# Mutating a nanobody against a CMP/dCMP deaminase

The target was a CMP/dCMP deaminase zinc-binding protein from Actinomycetota.

Target sequence: MHQETARDVHWLRMAIALSQQARAAGDEPFGALLVGAGGVLLAQERNSVVTDRDVSAHPELKLAVWAGRNLDPEVARLTTMYTSCENCAMCAAAMVWANLGTLVYSLSGTSLTELQGPRHTTMTIRAREIFLHTSRPVEVRGPLIEEEARAVHAGYWA

Starting nanobody sequence: EVQLQASGGGLVQAGGSLRLSCAASGSIFLAAVAAWYRQSPGKERELVAKSKFGIITYADSVKGRFTISNDAAKNTVDLQMNSLKPEDTAVYYCNALKRISGDVDDPENYVWGQGTQVTVSS

In silico complex, binder last:
Amino acid sequence: MHQETARDVHWLRMAIALSQQARAAGDEPFGALLVGAGGVLLAQERNSVVTDRDVSAHPELKLAVWAGRNLDPEVARLTTMYTSCENCAMCAAAMVWANLGTLVYSLSGTSLTELQGPRHTTMTIRAREIFLHTSRPVEVRGPLIEEEARAVHAGYWA
Amino acid sequence: EVQLQASGGGLVQAGGSLRLSCAASGSIFLAAVAAWYRQSPGKERELVAKSKFGIITYADSVKGRFTISNDAAKNTVDLQMNSLKPEDTAVYYCNALKRISGDVDDPENYVWGQGTQVTVSS
Repeated sequence: MHQETARDVHWLRMAIALSQQARAAGDEPFGALLVGAGGVLLAQERNSVVTDRDVSAHPELKLAVWAGRNLDPEVARLTTMYTSCENCAMCAAAMVWANLGTLVYSLSGTSLTELQGPRHTTMTIRAREIFLHTSRPVEVRGPLIEEEARAVHAGYWA
Repeated sequence: EVQLQASGGGLVQAGGSLRLSCAASGSIFLAAVAAWYRQSPGKERELVAKSKFGIITYADSVKGRFTISNDAAKNTVDLQMNSLKPEDTAVYYCNALKRISGDVDDPENYVWGQGTQVTVSS
């Protein structure tokens, strides 16, 4: 396994663990974290949309907000978001505004849409597409270990 | 609960070197924000070196002589001190952010270690 992929898998498993915690708390099964240059864990979050009654309480948005408050732009550019599931459009845009340089995700937005089925509101535009329309590049890696992330969603969207 | 312990001080001749180590107990994550300060008798505590999310800052008086670094395997933040001068004599303290996701501008999110004495003889 390539060293970059092994590091990505390590961090993605932590994001997936956070998604399990969100589900256990009664929230949507999503988790994410920020890792700085040199492999330093800076922040972590989980979904709290249900328990906070806040449609914006996505882990990725919370992390982007935290980064905007706490990281100089140069530090943010070298920071990677690891997320259990590909950012929705809201959270992808938030990464741009927060100057975050890299997205690594496990479960793809396409796979999530398949799990949710036709009864749930979905967005078809993907994070990679949003990043094509920004003045700042965002590197994207994924999907990786999708089956591990998918397992946390079993039965949730039924 | 987070606790910090600074070690590695001692007596050294001018021109010599010492390596200080700040170790965390519990689940602290030293690599996010950590700093070394020093205090001489009768003076206020002053910043020596700070690592904030990979951005490193040094006091002018130590630039080029001191290096701050972390060791993830040992969960420590170290200060390598070279070309020591008698003016570097002080008690050295480490300071770190208590937990990840903390607001870095809130002093309540930081913890201090006990000091370690560095004495540089002429």

All structures and binding changes described here were computed predictions, not measurements.

1. The first trial combined S101I, G102Y and V104N in the binder's CDR3. S101 had hydrogen-bonded to target L42, Q44 and W66 and rested against A43, while the backbones of G102 and V104 bonded to target W66 and N70, respectively. With these mutations included, the binder was predicted to underperform the baseline, here the starting design. No reliable binding pose emerged, so the loss could not be traced to any particular contact.

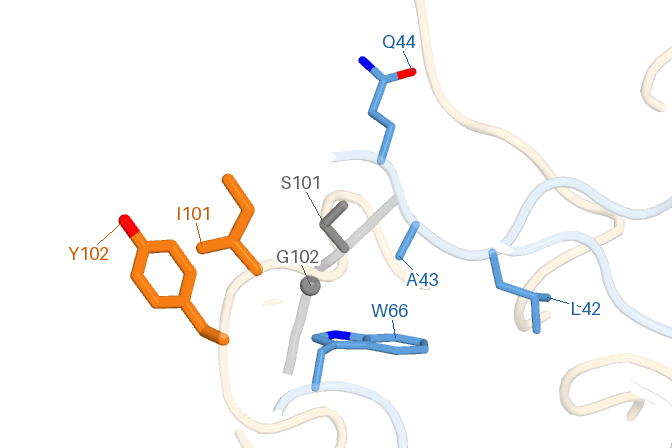
S101I and G102Y overlaid on the baseline pose near target L42, A43, Q44 and W66, with old side chains gray, new ones orange and target residues blue. In every panel, a dashed line is a polar contact in that particular model; the text follows the consensus of the predictions, so the two can differ.

2. S101Y alone replaced the binder serine whose hydroxyl had bonded to the backbone of target Q44. With this mutation, the modelled binder held the target less firmly, and the baseline stayed. The variant's placement was uncertain, but an aromatic ring may have been too large for a spot where the two backbones met.

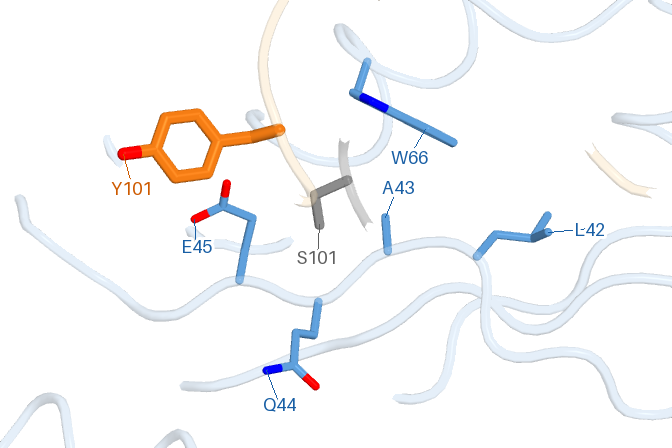
S101Y with target L42, A43, Q44, E45 and W66.

3. I55D in CDR2 was paired with I100V and V104Y in CDR3. Binder I55 had touched target V75, I100 had lain along target L41 to Q44, and V104 had leaned on target N70. This binder was a weaker predicted hit than the baseline and was dropped. It could not be placed with confidence. A charge beside the nonpolar V75 was one possible cause, though no mutation was isolated.

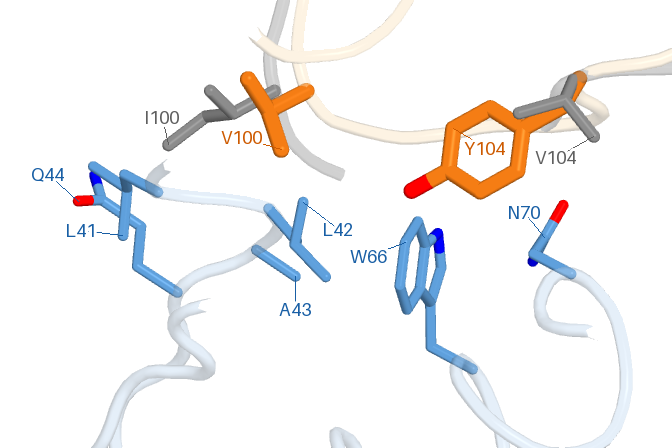
I100V and V104Y overlaid on the baseline pose, with target L41 to Q44, W66 and N70.

4. A31W in CDR1 came with K52L and F53I in CDR2. Binder A31 had sat against target V40, K52 had grazed target N70, and F53 had nestled among target L42, W66 and L71. When these mutations were applied, predicted binding went down, and none was kept. The new contacts were unresolved. Removing an aromatic ring from a hydrophobic patch may have hurt, as may either accompanying mutation.

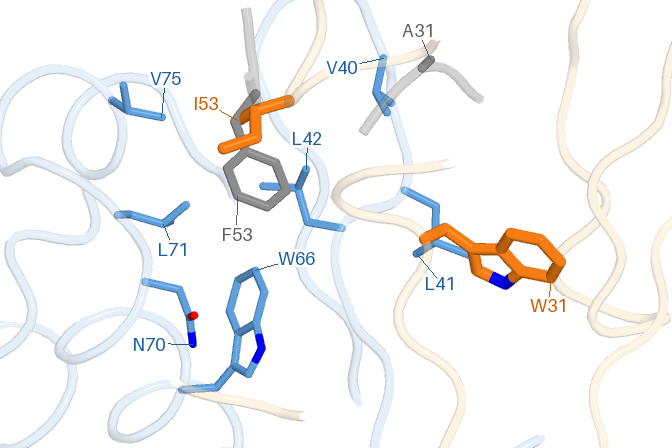
F53I and A31W with target V40, L42, W66, L71 and their neighbours.

5. A32W enlarged a CDR1 alanine that had only brushed target V40 and L41. The predicted binding call was a loss, leaving the baseline unchanged. No dependable pose was found, although tryptophan plausibly needed more room than was available beside the target strand.

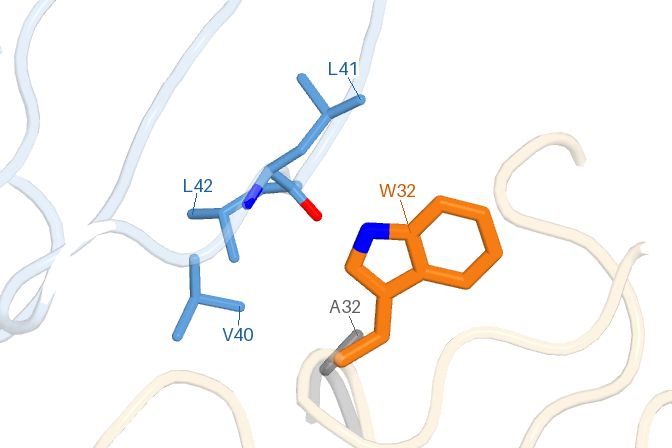
A32W overlaid on the baseline pose, with target V40, L41 and L42.

6. A31W was next tested alone, exchanging the binder methyl group that had met target V40 for an indole ring system. The computed interface was likely worse than the baseline's, so alanine stayed. The pose was again uncertain, and crowding was only a guess. The result did show that A31W was unfavorable without its companions from trial 4.

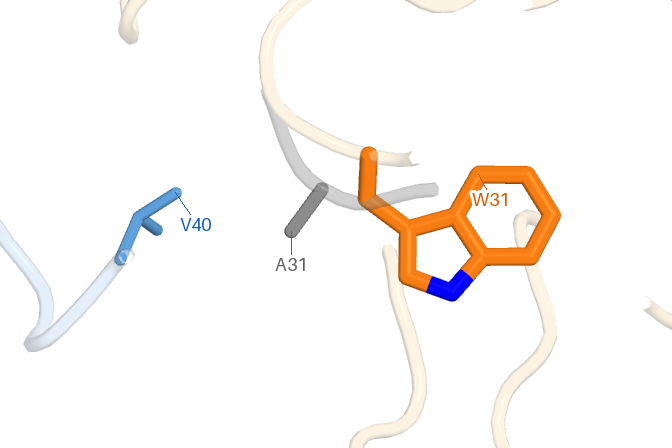
A31W overlaid on the baseline pose beside target V40.

7. F29N put a small polar amide in CDR1, where phenylalanine had pressed against target V40 and L41. As long as F29N was included, the binder was expected to outbind the starting design, and it became the baseline. N29 only skimmed those same residues, so the contacts did not explain the gain. Perhaps removing the ring let the neighbouring loops settle more comfortably.

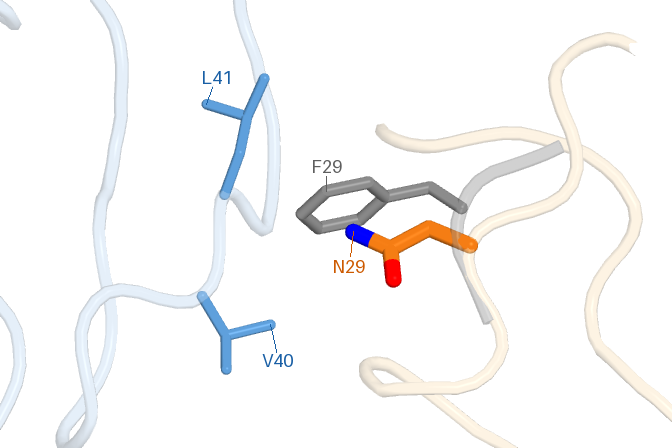
F29N with target V40 and L41.

8. On the F29N baseline, S101D placed a carboxylate where the binder's serine had touched target A43 and bonded to L42, Q44 and W66. With S101D, the binder was predicted to hold the target far less firmly, and serine was retained. There was no trustworthy pose to inspect. Charged aspartate cannot donate a side-chain hydrogen bond as serine can, and burying it against the target's backbone was probably costly.

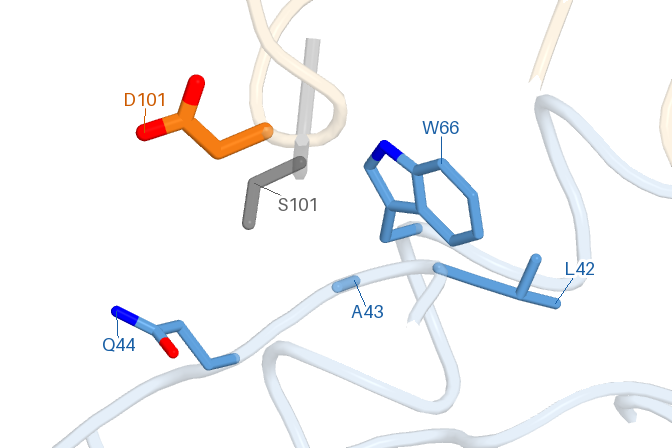
S101D overlaid on the baseline pose, with target L42, A43, Q44 and W66.

9. S101E gave the same binder position, beside target L42 to Q44, a longer acidic side chain. This binder was a much weaker predicted hit than the baseline and was discarded. It too lacked a convincing pose. Since tyrosine, aspartate and glutamate had each lost ground here, limited space was a simpler shared explanation than charge alone.

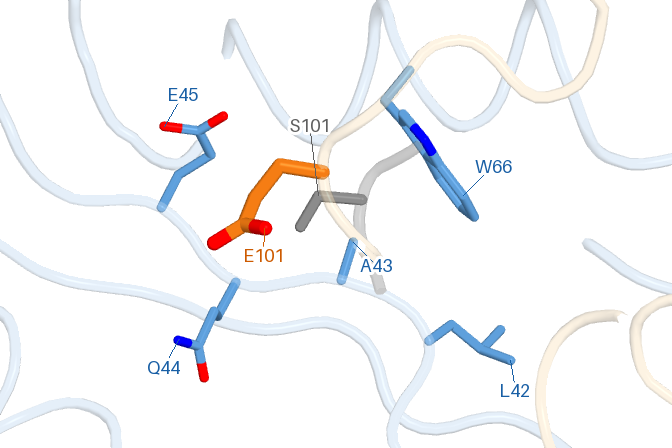
S101E with target L42, A43, Q44, E45 and W66.

10. N29Y, K52R and V104I altered all three CDRs. Binder N29 had lightly touched target V40 and L41, while target N70 had been grazed by K52 and held by V104 through packing and a backbone hydrogen bond. Once these mutations were applied, predicted binding fell sharply, and the baseline stood. The complex was too uncertain to interpret. Every replacement added bulk, but which one mattered was unknown.

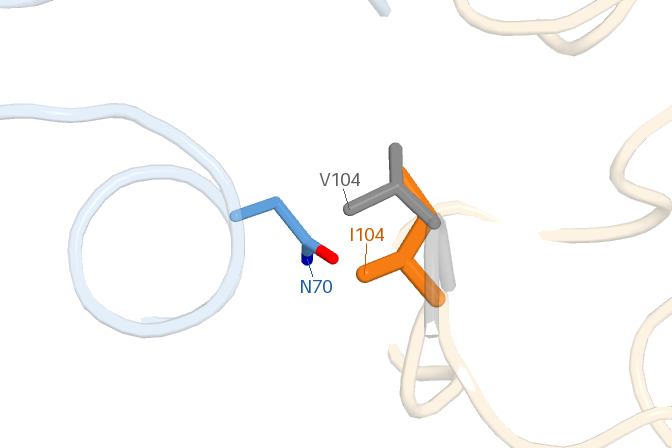
V104I beside target N70.

11. I100E, G102I and V104R all fell in CDR3. I100 had covered target L41 to Q44, and the backbones of G102 and V104 had bonded to target W66 and N70. The computed binding call was a large loss, so the set was rejected. No clear pose emerged. Either the charges replacing nonpolar side chains or the branched residue replacing glycine could have disturbed the loop.

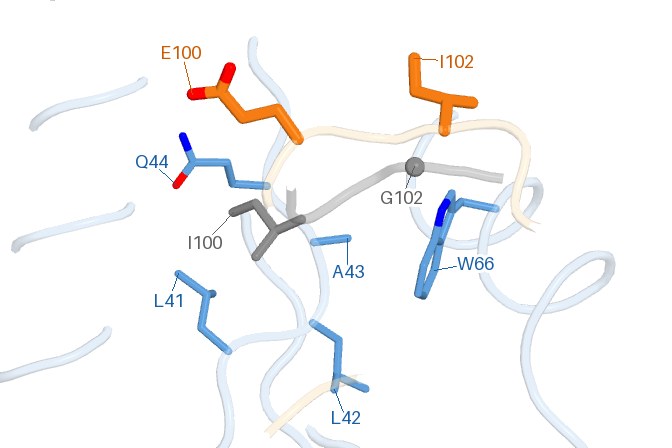
I100E and G102I overlaid on the baseline pose, with target L41 to Q44 and W66.

12. I28V in CDR1 accompanied I100P and G102A in CDR3. I28 had made no lasting target contact, I100 had stretched along target L41 to Q44, and G102 had bonded to target W66. The computed interface was likely better than the baseline's, and all three mutations were carried forward. V28 still had no stable contact, P100 rested only on L41, and A102 kept the backbone bond to W66. Proline and alanine restrict backbone motion more than the residues they replaced and may have steadied CDR3, although neither was tested alone.

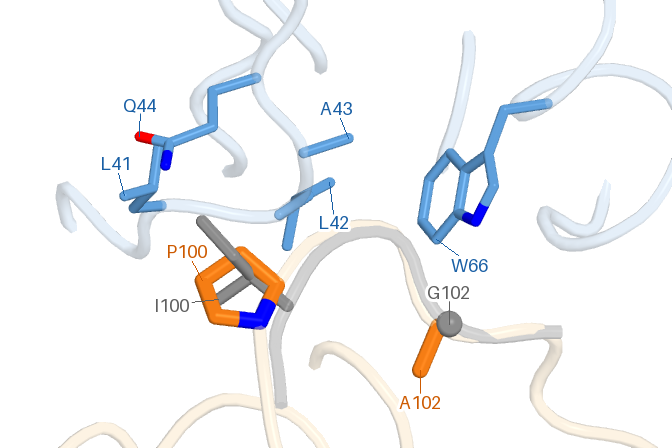
I100P and G102A with target L41 to Q44 and W66.

13. A31G and A32I in CDR1 were combined with S101G in CDR3. A31 had sat against target V40, which A32 scarcely reached, and S101 had contacted target L42, A43, Q44 and W66. With this set included, the binder was predicted to outbind the baseline and took its place. G31 only brushed V40, while I32 now packed against L42. G101 kept the backbone bonds to L42 and W66 but gave up A43 and Q44, and binder I55 lost its packing against target D72 and V75. The new hydrophobic contact or an easier backbone fit may have outweighed these losses, but the credit could not be divided.

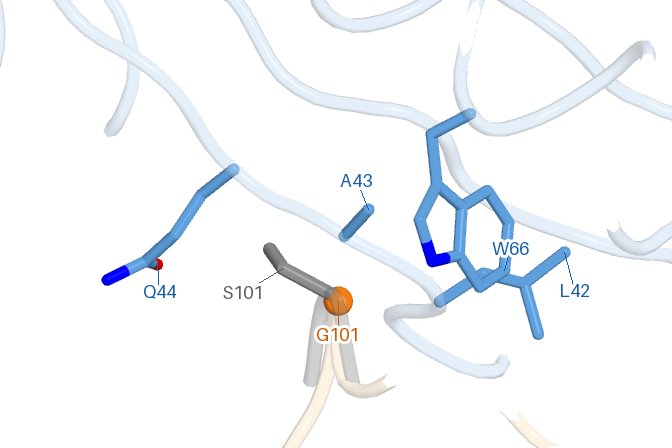
S101G with target L42, A43, Q44 and W66.

14. G31R, P100L and D103E were tried together. Binder G31 had skimmed target V40, P100 had rested on target L41, and D103 had made glancing contact with target W66, R69 and N70. With these mutations, the modelled binder held the target far less firmly, and the baseline was kept. Yet R31 met V40 and bonded to the backbone of target G38, L100 spanned L41 to Q44, and E103 formed a salt bridge with R69 and a hydrogen bond with N70. These richer contacts did not explain the loss, which might have reflected the removal of proline's restraint or the cost of shedding water from charged groups.

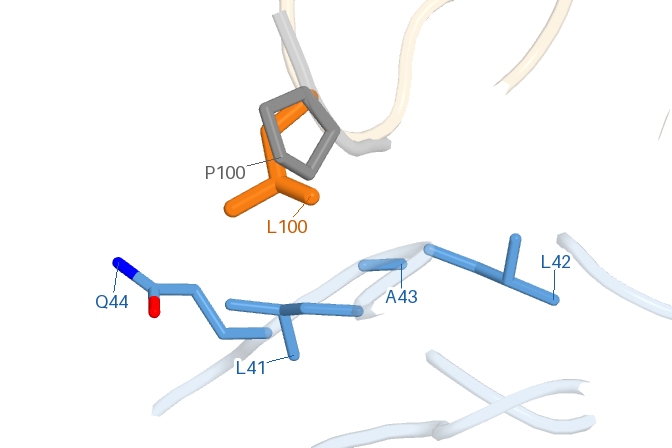
P100L with target L41, L42, A43 and Q44.

15. D103Q put a longer, neutral amide in place of the CDR3 aspartate at the fringe of target W66, R69 and N70. The binder was predicted to be a hit comparable to the baseline, so D103 stayed. Q103 gained a hydrogen bond to N70. An exposed bond often just replaces one to water, which may be why it brought no clear benefit.

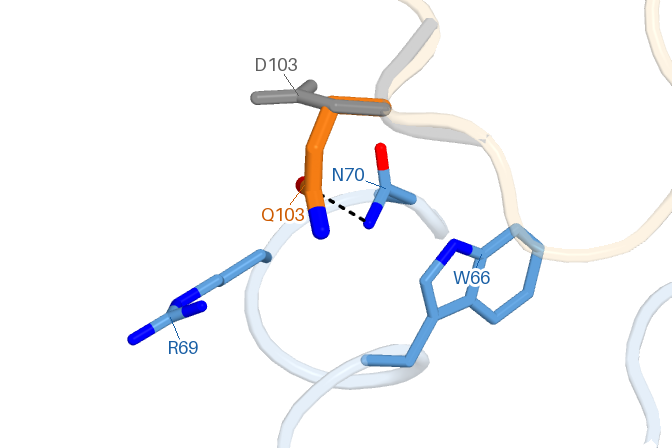
D103Q with target W66, R69 and N70.

16. G31V, I55T and P100I changed one residue in each CDR. G31 and I55 had been in faint contact with target V40 and V75, respectively, and P100 had leaned on target L41. When the set was applied, predicted binding dropped steeply, and it was not adopted. V31 found no steady partner, T55 grazed target D72, and I100 lay against target L41, A43 and Q44. As in trial 14, broader contact at position 100 came with a loss, suggesting that loop shape mattered more, though both trials also replaced G31.

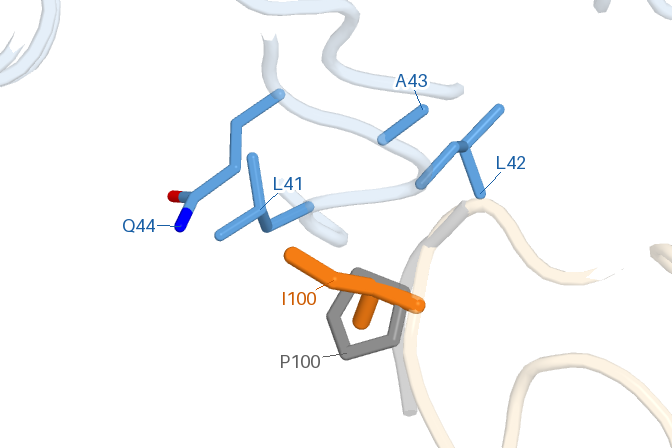
P100I with target L41, L42, A43 and Q44.

17. N29M and I32V in CDR1 were joined by A102S in CDR3. N29 had brushed target V40 and L41, I32 had pressed on target L42, and the A102 backbone had bonded to target W66. The predicted binding call was a large loss, and the baseline remained. M29 made no persistent contact, V32 lost the L42 packing and barely reached V40 and L41, and S102 preserved the W66 bond. Shortening residue 32 was a plausible cause, but the other mutations could have contributed.

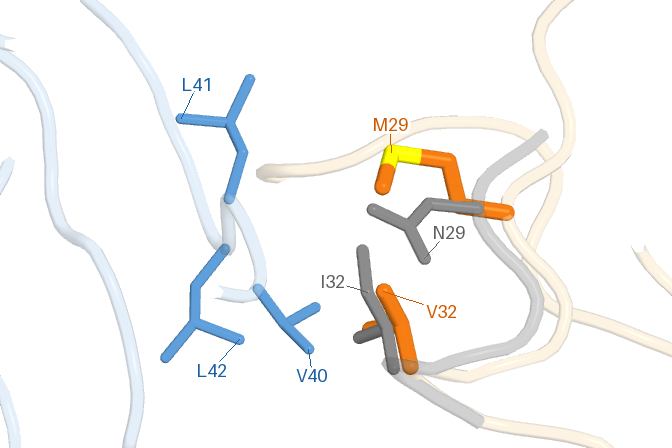
I32V and N29M with target V40, L41 and L42.

The best design came from trial 13 and carried I28V, F29N, A31G, A32I, I100P, S101G and G102A. It was predicted to bind far better than the starting nanobody, with moderate confidence in its modelled interface.

Final nanobody sequence: EVQLQASGGGLVQAGGSLRLSCAASGSVNLGIVAAWYRQSPGKERELVAKSKFGIITYADSVKGRFTISNDAAKNTVDLQMNSLKPEDTAVYYCNALKRPGADVDDPENYVWGQGTQVTVSS

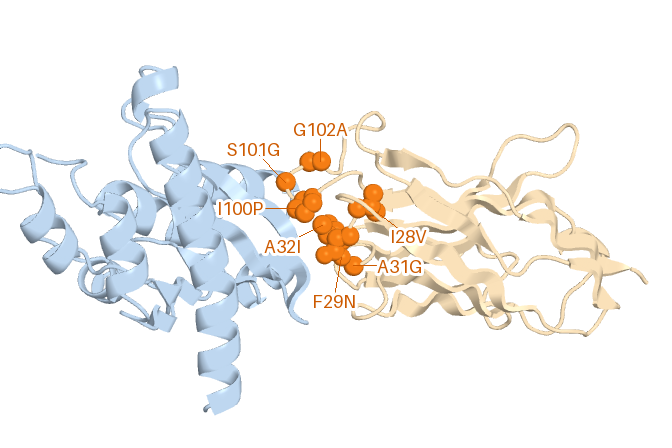
The whole final complex, with the target pale blue, the binder pale orange and side chains that differ from the start as orange spheres.

Against this target, the predictions favored a compact CDR3 that bonded through its backbone: G101 to target L42 and W66, A102 to W66, and V104 to N70, which the valine also packed against. Small residues suited binder positions 101 and 102, next to a proline at 100 resting on target L41. The other loops supplied hydrophobic contact, with the aliphatic I32 on target L42 and the aromatic F53 among target L42, W66, L71 and V75. At the edge, asparagine was preferred to phenylalanine at binder position 29, position 31 did best when small, and position 103 accepted aspartate or glutamine. The choices of I32, F53, P100, A102 and V104, and of glycine at 31 and 101, rested on combined mutations and were less certain.

The predictions argued against tryptophan at binder position 31 or 32 and against bulky or acidic residues at 101. They also gave no reward for simply adding contacts, favoring a close backbone fit to the target strand with a few well-placed hydrophobic side chains around it.